# Nanobody replacements against an Oerskovia DUF3892 protein

The target is the DUF3892 domain-containing protein from Oerskovia: MPFIRAIRTMQLDPDSEDEHPSGEPVEHLVAVLHSVTTTGTTTATSVVGVHRRIMAGERFRTFDERNHHQADVVARTDHHGHRALSTTVDGRTSDHLWRLPRF

The starting nanobody, numbered sequentially rather than by an antibody scheme: EVQLVESGGGLVQPGGSLTLSCAASGFTISSYIMAWYRQAPGKKRELVAAIFVGGDGAYMDSVKGRFTISRDNAKNSVYLQMNSLRAEDTAVYYCARLKTTRFDVDSWGQGTLVTVSS

This is the structural model for those sequences.
Amino acid sequence: MPFIRAIRTMQLDPDSEDEHPSGEPVEHLVAVLHSVTTTGTTTATSVVGVHRRIMAGERFRTFDERNHHQADVVARTDHHGHRALSTTVDGRTSDHLWRLPRF
Amino acid sequence: EVQLVESGGGLVQPGGSLTLSCAASGFTISSYIMAWYRQAPGKKRELVAAIFVGGDGAYMDSVKGRFTISRDNAKNSVYLQMNSLRAEDTAVYYCARLKTTRFDVDSWGQGTLVTVSS
């Protein structure tokens, strides 16, 4: 069971010709660093790669080394139809994924 | 003796297309995350697209749907297909090899200039 310990995000381009709902920058998840244990060497995997592995039955959890909090990672489809990830704690939606350190 | 050699840059009109190529030598591209970065005048170099070991691509939002990263393991080459080009895509484009453990660039190409202008 891999532990996601850091995330890579990118901001939405504010100059996009598509409808820009609010003009505010929006981050989207691009990749994660995960490891076999709660510490040690990480591996970088794309969001699509994690999503595919979860859909194939692999379980991922987040782990924050700073406070030892964990959450379950759930594969989602966002409102644009793109593959995305979210986290839950005891079945309840959690923002833990977005609280992880950036890399 | 890792080398990354970019080609395919040039001058195009808005709405046009270009294909960038990156010929790699001294290593096997299928074992690494490969990426395209770009640097516009007065701006920092930024990630445009990456191709992961599993073959998945990741893209910055402004190019998603217009650009496609791909690779040919037999030719040890990485490509960036750029469609529907805009003036803001004008930059020097760099091929990069990234470490799979930290997503850090460990080798850069010398770059190829793309100019999108009417």

Every structure and outcome here is a computed prediction, and none is measured in a lab.

## CDR3 near the target's C-terminus

Design 1 puts asparagine in place of Arg102 in the binder's CDR3, which is predicted to stabilize the complex greatly. The starting nanobody has no reliable placement on the target, whereas this one settles with Asn102 just grazing target Leu33 and Phe103. Such light contacts do not explain so large a gain. This design becomes the parent, the best so far and the base for further replacements.

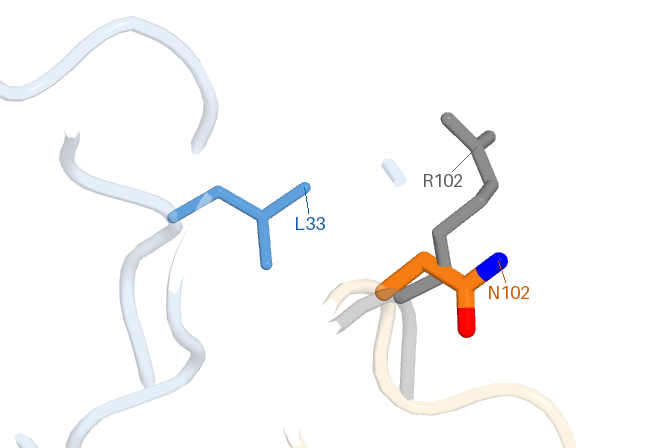
Asparagine (orange) in place of binder Arg102 (gray), with target Leu33 in blue. In every panel, a dashed line is a polar contact in that particular model; a bond that most other predictions lack is treated as absent in the text.

Design 2 has methionine in place of the binder's Phe103, also in CDR3. The predicted effect is large and positive. The old ring lies against target Arg8 and the target's own Phe103. Methionine keeps the contact with that phenylalanine and trades Arg8 for Ala44, on a target strand. A flexible, nonpolar chain may fit between these two hydrophobic residues better than a rigid ring. Met103 is carried forward.

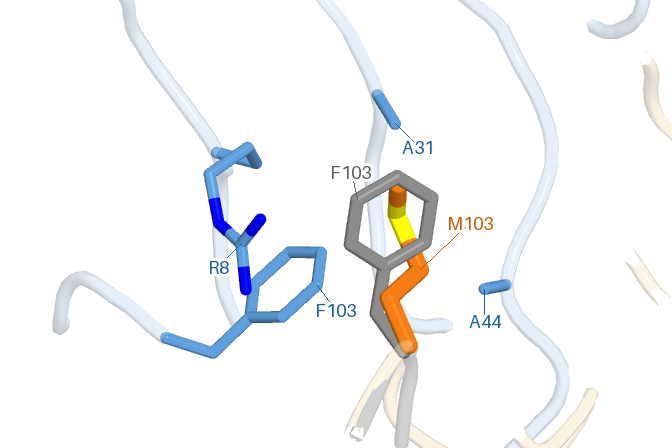
Methionine in place of binder Phe103, with target Arg8, Ala31, Ala44 and Phe103.

## The loops facing the target's strands and helix

Design 3 combines leucine in place of Ile33 in CDR1, glycine in place of Asp56 in CDR2 and isoleucine in place of Thr100 in CDR3. Together they are predicted to destabilize the complex severely. Position 33 only brushes target Ala44 either way, while Ile100 keeps the main-chain hydrogen bond to Ala44 and adds contact with target Thr43.

The visible loss is at Asp56, which hydrogen-bonds to target Ser46 and, on the target's helix, rests against Val48 and forms a salt bridge with Arg52. Glycine retains only a faint touch on Ser46. It is the likeliest cause, though it is not tested alone. The parent stays.

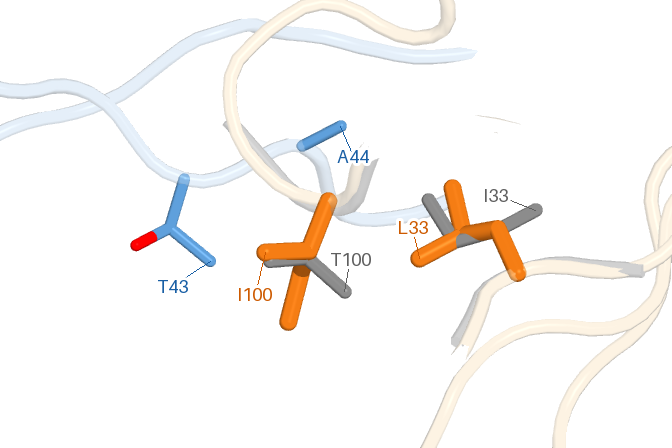
Isoleucine in place of binder Thr100 and leucine in place of Ile33, with target Thr43 and Ala44.

In design 4, glutamate in place of Met103 has a strongly negative predicted effect. Methionine sits against target Ala44 and Phe103, but with glutamate the nanobody has no dependable position. A carboxylate is probably costly to bury on this nonpolar patch, and the parent keeps Met103.

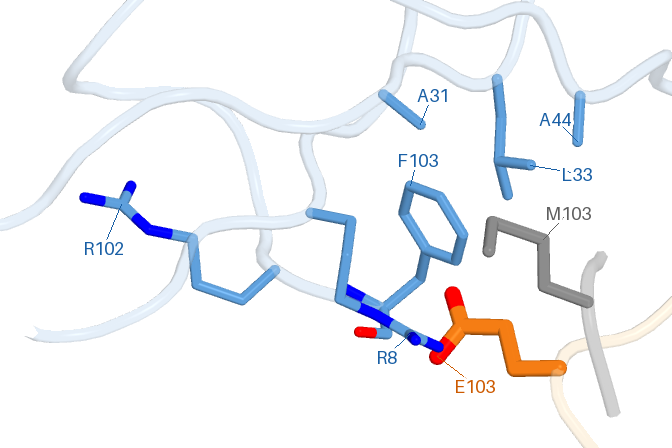
Glutamate in place of binder Met103, laid onto the parent's pose near target Arg8, Leu33, Ala44 and Phe103.

Design 5, with histidine in place of Phe52 in CDR2, is predicted to destabilize the complex greatly. The phenyl ring covers target Ala31, Ala44, Thr45 and Ser46, all small strand residues. With histidine, no clear binding mode emerges. The smaller, more polar ring is presumably a poor cover for that surface, so Phe52 stays.

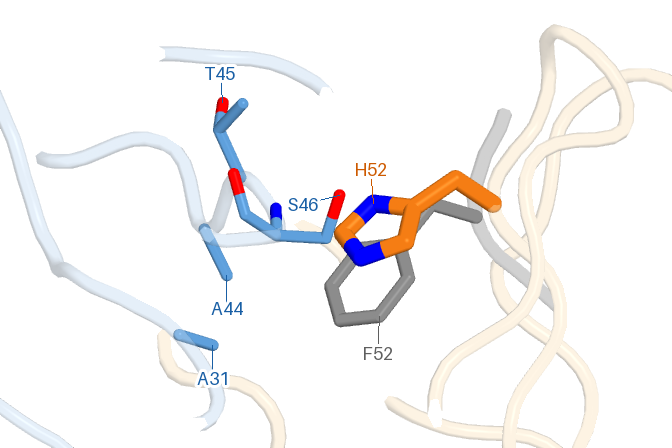
Histidine in place of binder Phe52, laid onto the parent's pose beside target Ala31, Ala44, Thr45 and Ser46.

Design 6 carries phenylalanine in place of Ile33, asparagine in place of Asp56 and tryptophan in place of Tyr59 in CDR2. The predicted effect is large and negative. In the parent, Ile33 and Tyr59 only skim target Ala44 and Met10, respectively, while Asp56 makes polar bonds to target Ser46 and Arg52. The variant cannot be placed reliably and is dropped. The lost charge, the added aromatic bulk or both could be responsible.

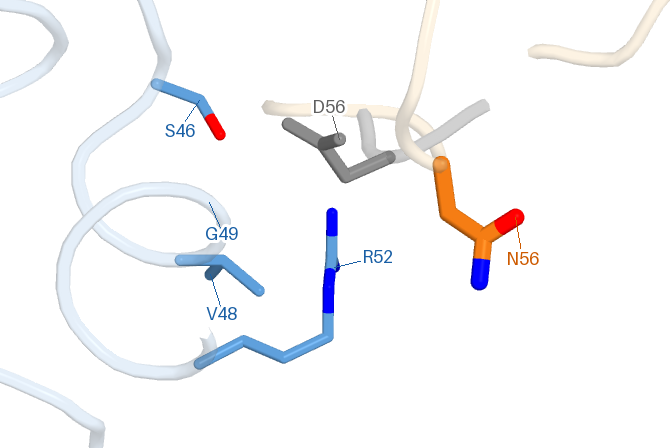
Asparagine in place of binder Asp56, laid onto the parent's pose near target Ser46, Val48, Gly49 and Arg52.

Design 7 alters CDR2 with histidine in place of Phe52, threonine in place of Asp56 and valine in place of Ala58. It is predicted to destabilize the complex sharply. Ala58 has only a marginal contact with target Val30, but the other two positions are well engaged in the parent, and the variant finds no settled orientation. Histidine alone has a similar effect in design 5, so this says little about its companions. None is kept.

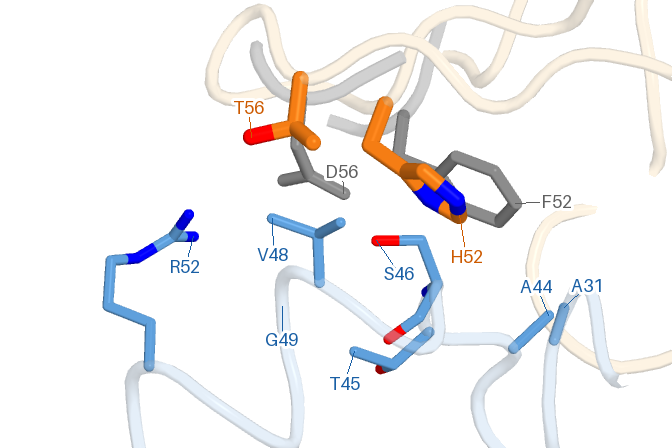
Histidine and threonine in place of binder Phe52 and Asp56, laid onto the parent's pose near target Ala31, Ala44, Ser46 and Arg52.

Design 8 has only leucine in place of Asp56, and its predicted effect is strongly negative. The nanobody again loses its defined placement. Leucine could in principle lie against target Val48, but its side chain can neither hydrogen-bond to Ser46 nor pair with Arg52. The site seems to need aspartate's particular polar chemistry, which the parent retains.

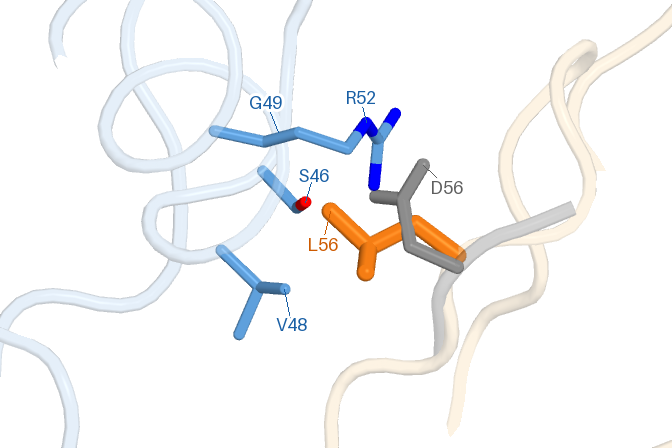
Leucine in place of binder Asp56, laid onto the parent's pose near target Ser46, Val48, Gly49 and Arg52.

## CDR2 and CDR3 around target Ala44 and Ser46

Design 9 brings leucine in place of Val53 and threonine in place of Gly57 in CDR2, with proline in place of Thr100 in CDR3. The set is predicted to stabilize the complex. Position 53 has no consistent target contact before or after, and Thr57 gains a light touch on target Ser46 and Val48. Pro100 preserves the main-chain hydrogen bond with target Ala44, presumably through its carbonyl, since proline has no amide hydrogen.

The binder's Asp56 also changes partners. It gives up the salt bridge to target Arg52, gains a hydrogen bond to the backbone of Ser46 and nestles against Ser46 and Gly49. That closer seating may help, as may a stiffer CDR3, but no single replacement can take the credit. All three enter the new parent.

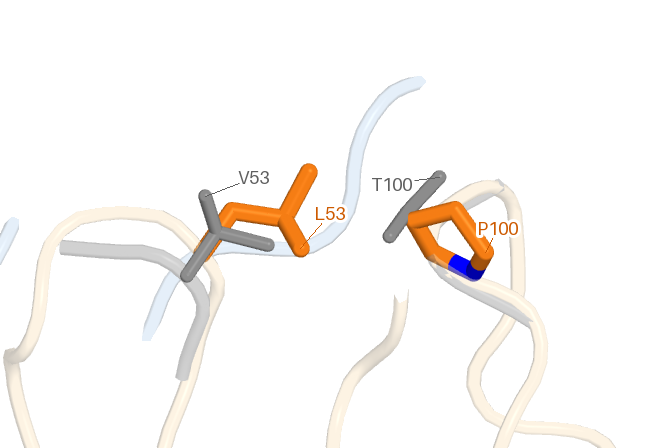
Proline in place of binder Thr100 and leucine in place of Val53, with no target residue close enough to draw.

Design 10 puts isoleucine in place of Met103, with a negative predicted effect. Isoleucine still meets target Phe103 but contacts Arg8 instead of Ala44, as the original phenylalanine does. In the binder's framework, Asp61 gains a hydrogen bond to target His28, while Met60 loses its contact with target Met10. The shorter, branched chain may be unable to span the patch as methionine does. Met103 remains.

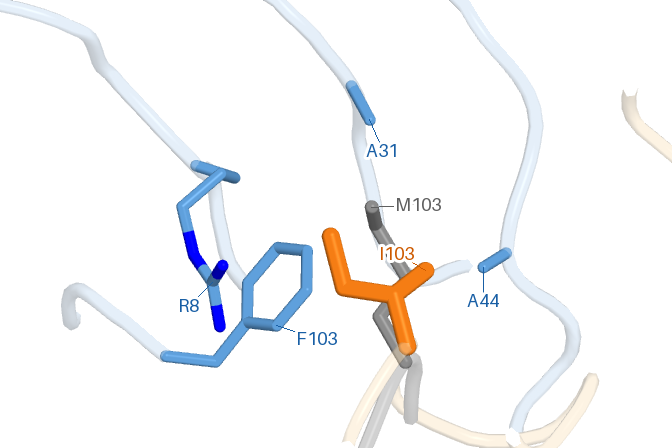
Isoleucine in place of binder Met103, with target Arg8, Ala31, Ala44 and Phe103.

Design 11 has serine in place of Phe52, glutamine in place of Thr57 and phenylalanine in place of Thr101 in CDR3. These are predicted to destabilize the complex greatly. In the parent, Phe52 covers the target's strands, Thr57 grazes the surface and the backbone of Thr101 hydrogen-bonds to target Thr42. The variant has no trustworthy placement and is set aside. Losing the ring at 52 is a plausible cause, although the other replacements may contribute.

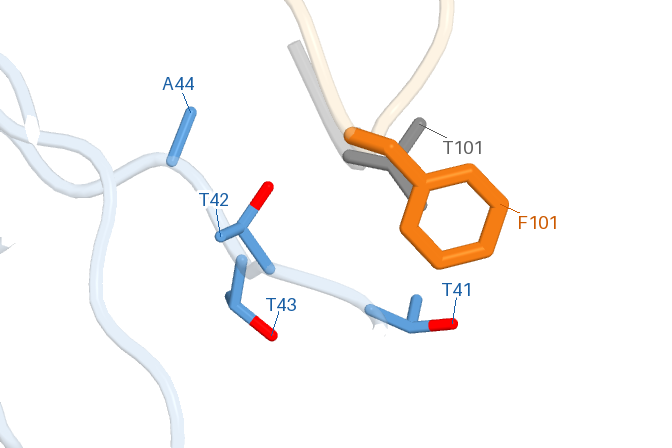
Phenylalanine in place of binder Thr101, laid onto the parent's pose beside target Thr41, Thr42, Thr43 and Ala44.

For design 12, arginine in place of Phe52, the predicted effect is large and negative. The ring's fit over target Ala31, Ala44, Thr45 and Ser46 gives way to an uncertain binding mode. None of those residues offers a countercharge, which probably makes a long, cationic chain a poor match. The parent is unchanged.

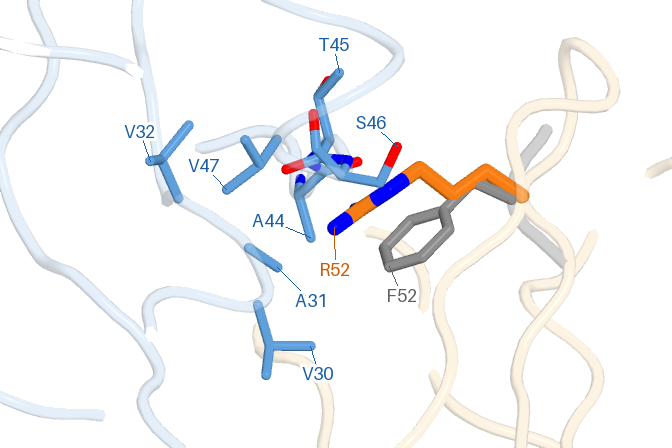
Arginine in place of binder Phe52, laid onto the parent's pose near target Val30, Ala31, Ala44, Thr45 and Ser46.

Design 13 joins glutamate in place of Asp56, glutamate in place of Thr101 and glutamine in place of Met103. It is predicted to destabilize the complex severely, and it yields no well-defined interface. Glutamate at 56 keeps the charge but may overshoot target Ser46. Glu101 adds charge near target Thr42, and glutamine brings a polar amide to methionine's hydrophobic site. Their shares cannot be separated, and none is carried forward.

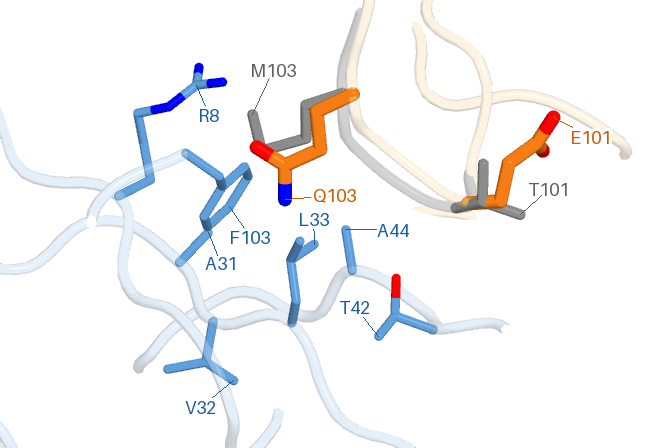
Glutamine and glutamate in place of binder Met103 and Thr101, laid onto the parent's pose near target Arg8, Thr42, Ala44 and Phe103.

## The CDR3 edge near target Leu33

Design 14 carries leucine in place of Thr57, arginine in place of Asn102 and leucine in place of Met103. The predicted effect is strongly negative. Both leucines keep the partners of the residues they replace, and Arg102 leans on target Leu33. Elsewhere, binder Asp56 regains its salt bridge to target Arg52 but loses its snug fit on Ser46 and its bond to that residue's backbone. Binder Asp61 gains packing and a hydrogen bond with target His28. The shift at Asp56 partly reverses design 9 and may account for the loss. The parent stays.

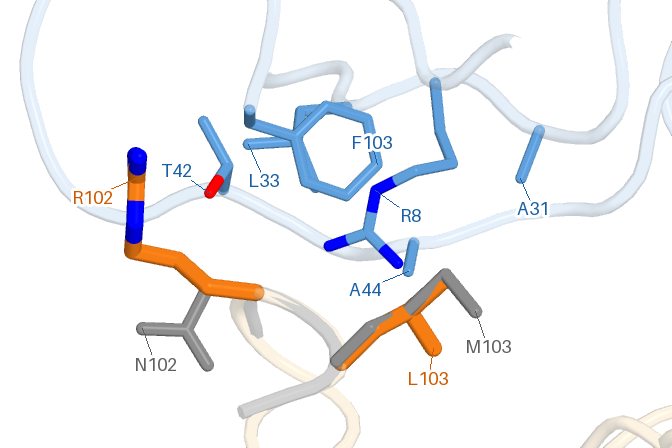
Leucine and arginine in place of binder Met103 and Asn102, with target Arg8, Leu33, Ala44 and Phe103.

Design 15 isolates arginine in place of Asn102, and the predicted effect is about neutral. Asparagine's faint contacts with target Arg8, Leu33 and Phe103 become a firmer one with Leu33. The loss in design 14 therefore seems to require one or both leucines. The advantage of asparagine in design 1 apparently depends on the surrounding sequence. The parent keeps Asn102.

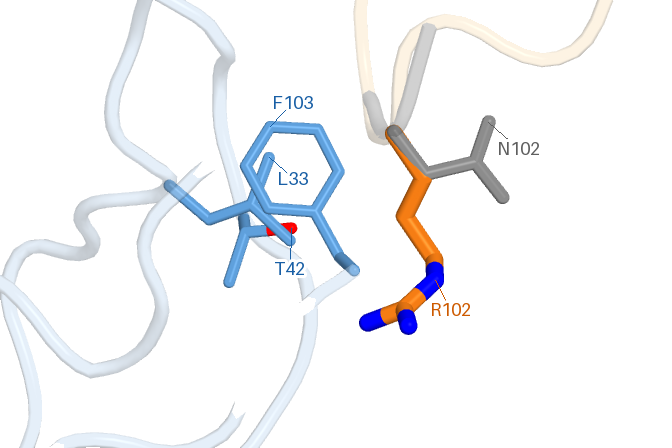
Arginine in place of binder Asn102, with target Leu33, Thr42 and Phe103.

## CDR2 positions 52 and 56

In design 16, tyrosine in place of Phe52 is predicted to destabilize the complex greatly. The ring still lies on target Ala44, Thr45 and Ser46 but loses Ala31, and binder Asp56 no longer presses against Ser46. The added hydroxyl may lack room, displacing the ring and disturbing the loop. Phenylalanine is retained.

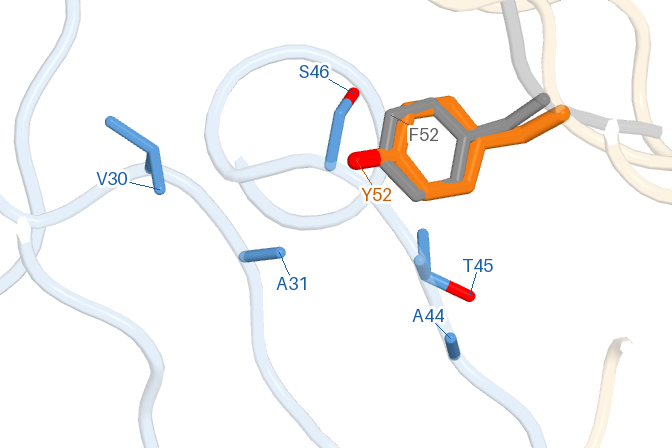
Tyrosine in place of binder Phe52, with target Val30, Ala31, Ala44, Thr45 and Ser46.

Design 17, with valine in place of Phe52, has a large negative predicted effect. The nanobody no longer adopts a reliable position. Valine is nonpolar but probably too small to cover the target from Ala31 across to Ser46, which suggests that shape matters as well as hydrophobicity. The replacement is dropped.

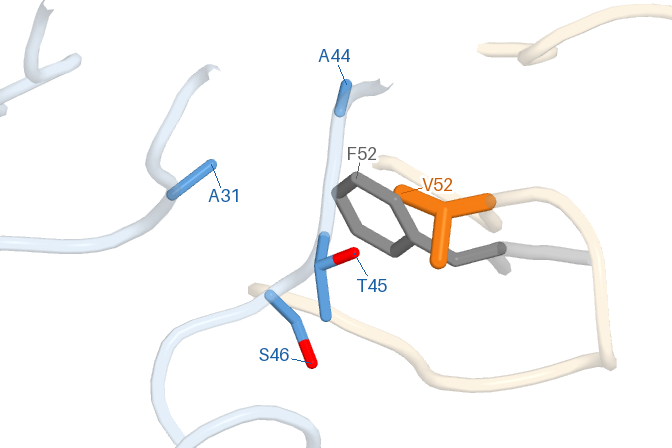
Valine in place of binder Phe52, with target Ala31, Ala44, Thr45 and Ser46.

Design 18 puts threonine in place of Asp56 and is predicted to destabilize the complex severely. Aspartate hydrogen-bonds to both the side chain and backbone of target Ser46 and sits against Gly49, whereas threonine leaves the binding mode unresolved. A neutral hydroxyl on a branched side chain apparently cannot stand in for the carboxylate. Asp56 stays.

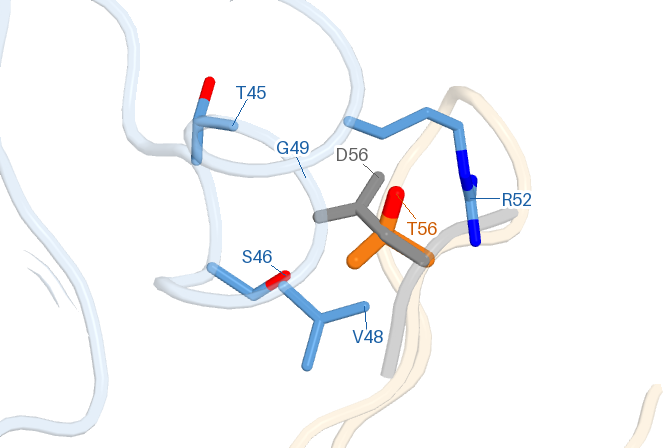
Threonine in place of binder Asp56, laid onto the parent's pose near target Thr45, Ser46, Val48, Gly49 and Arg52.

## The whole interface

Design 9 is the best overall, with a confidently modelled interface and a large predicted gain over the start. It carries Leu53, Thr57, Pro100, Asn102 and Met103.

Its sequence is: EVQLVESGGGLVQPGGSLTLSCAASGFTISSYIMAWYRQAPGKKRELVAAIFLGGDTAYMDSVKGRFTISRDNAKNSVYLQMNSLRAEDTAVYYCARLKPTNMDVDSWGQGTLVTVSS

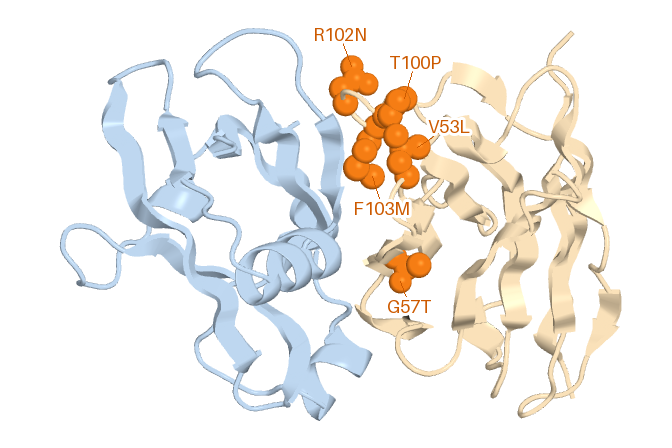
The final complex, with the target pale blue, the binder pale orange and the side chains that differ from the start as orange spheres.

The predictions favor a binder anchored by Phe52, Asp56 and Met103. Position 52 needs a plain phenyl ring over target Ala31, Ala44, Thr45 and Ser46. Position 56 needs a short carboxylate hydrogen-bonded to target Ser46, while the salt bridge to Arg52 appears dispensable. Position 103 does best with a flexible, unbranched, nonpolar chain that reaches both Ala44 and Phe103 of the target.

Around these anchors, the backbones of binder Pro100 and Thr101 bond to target Ala44 and Thr42. Framework Leu47 and Met60 rest on target Met10, and Asp61 on target Leu12, though none of these framework positions is varied. The predictions favor Leu53, Thr57 and Pro100 as a set, and accept either asparagine or arginine at 102 once the rest is in place.

The replacements to avoid, as modelled, are histidine, arginine, valine and even tyrosine at binder position 52, leucine or threonine at 56, and glutamate, phenylalanine or, less severely, isoleucine at 103.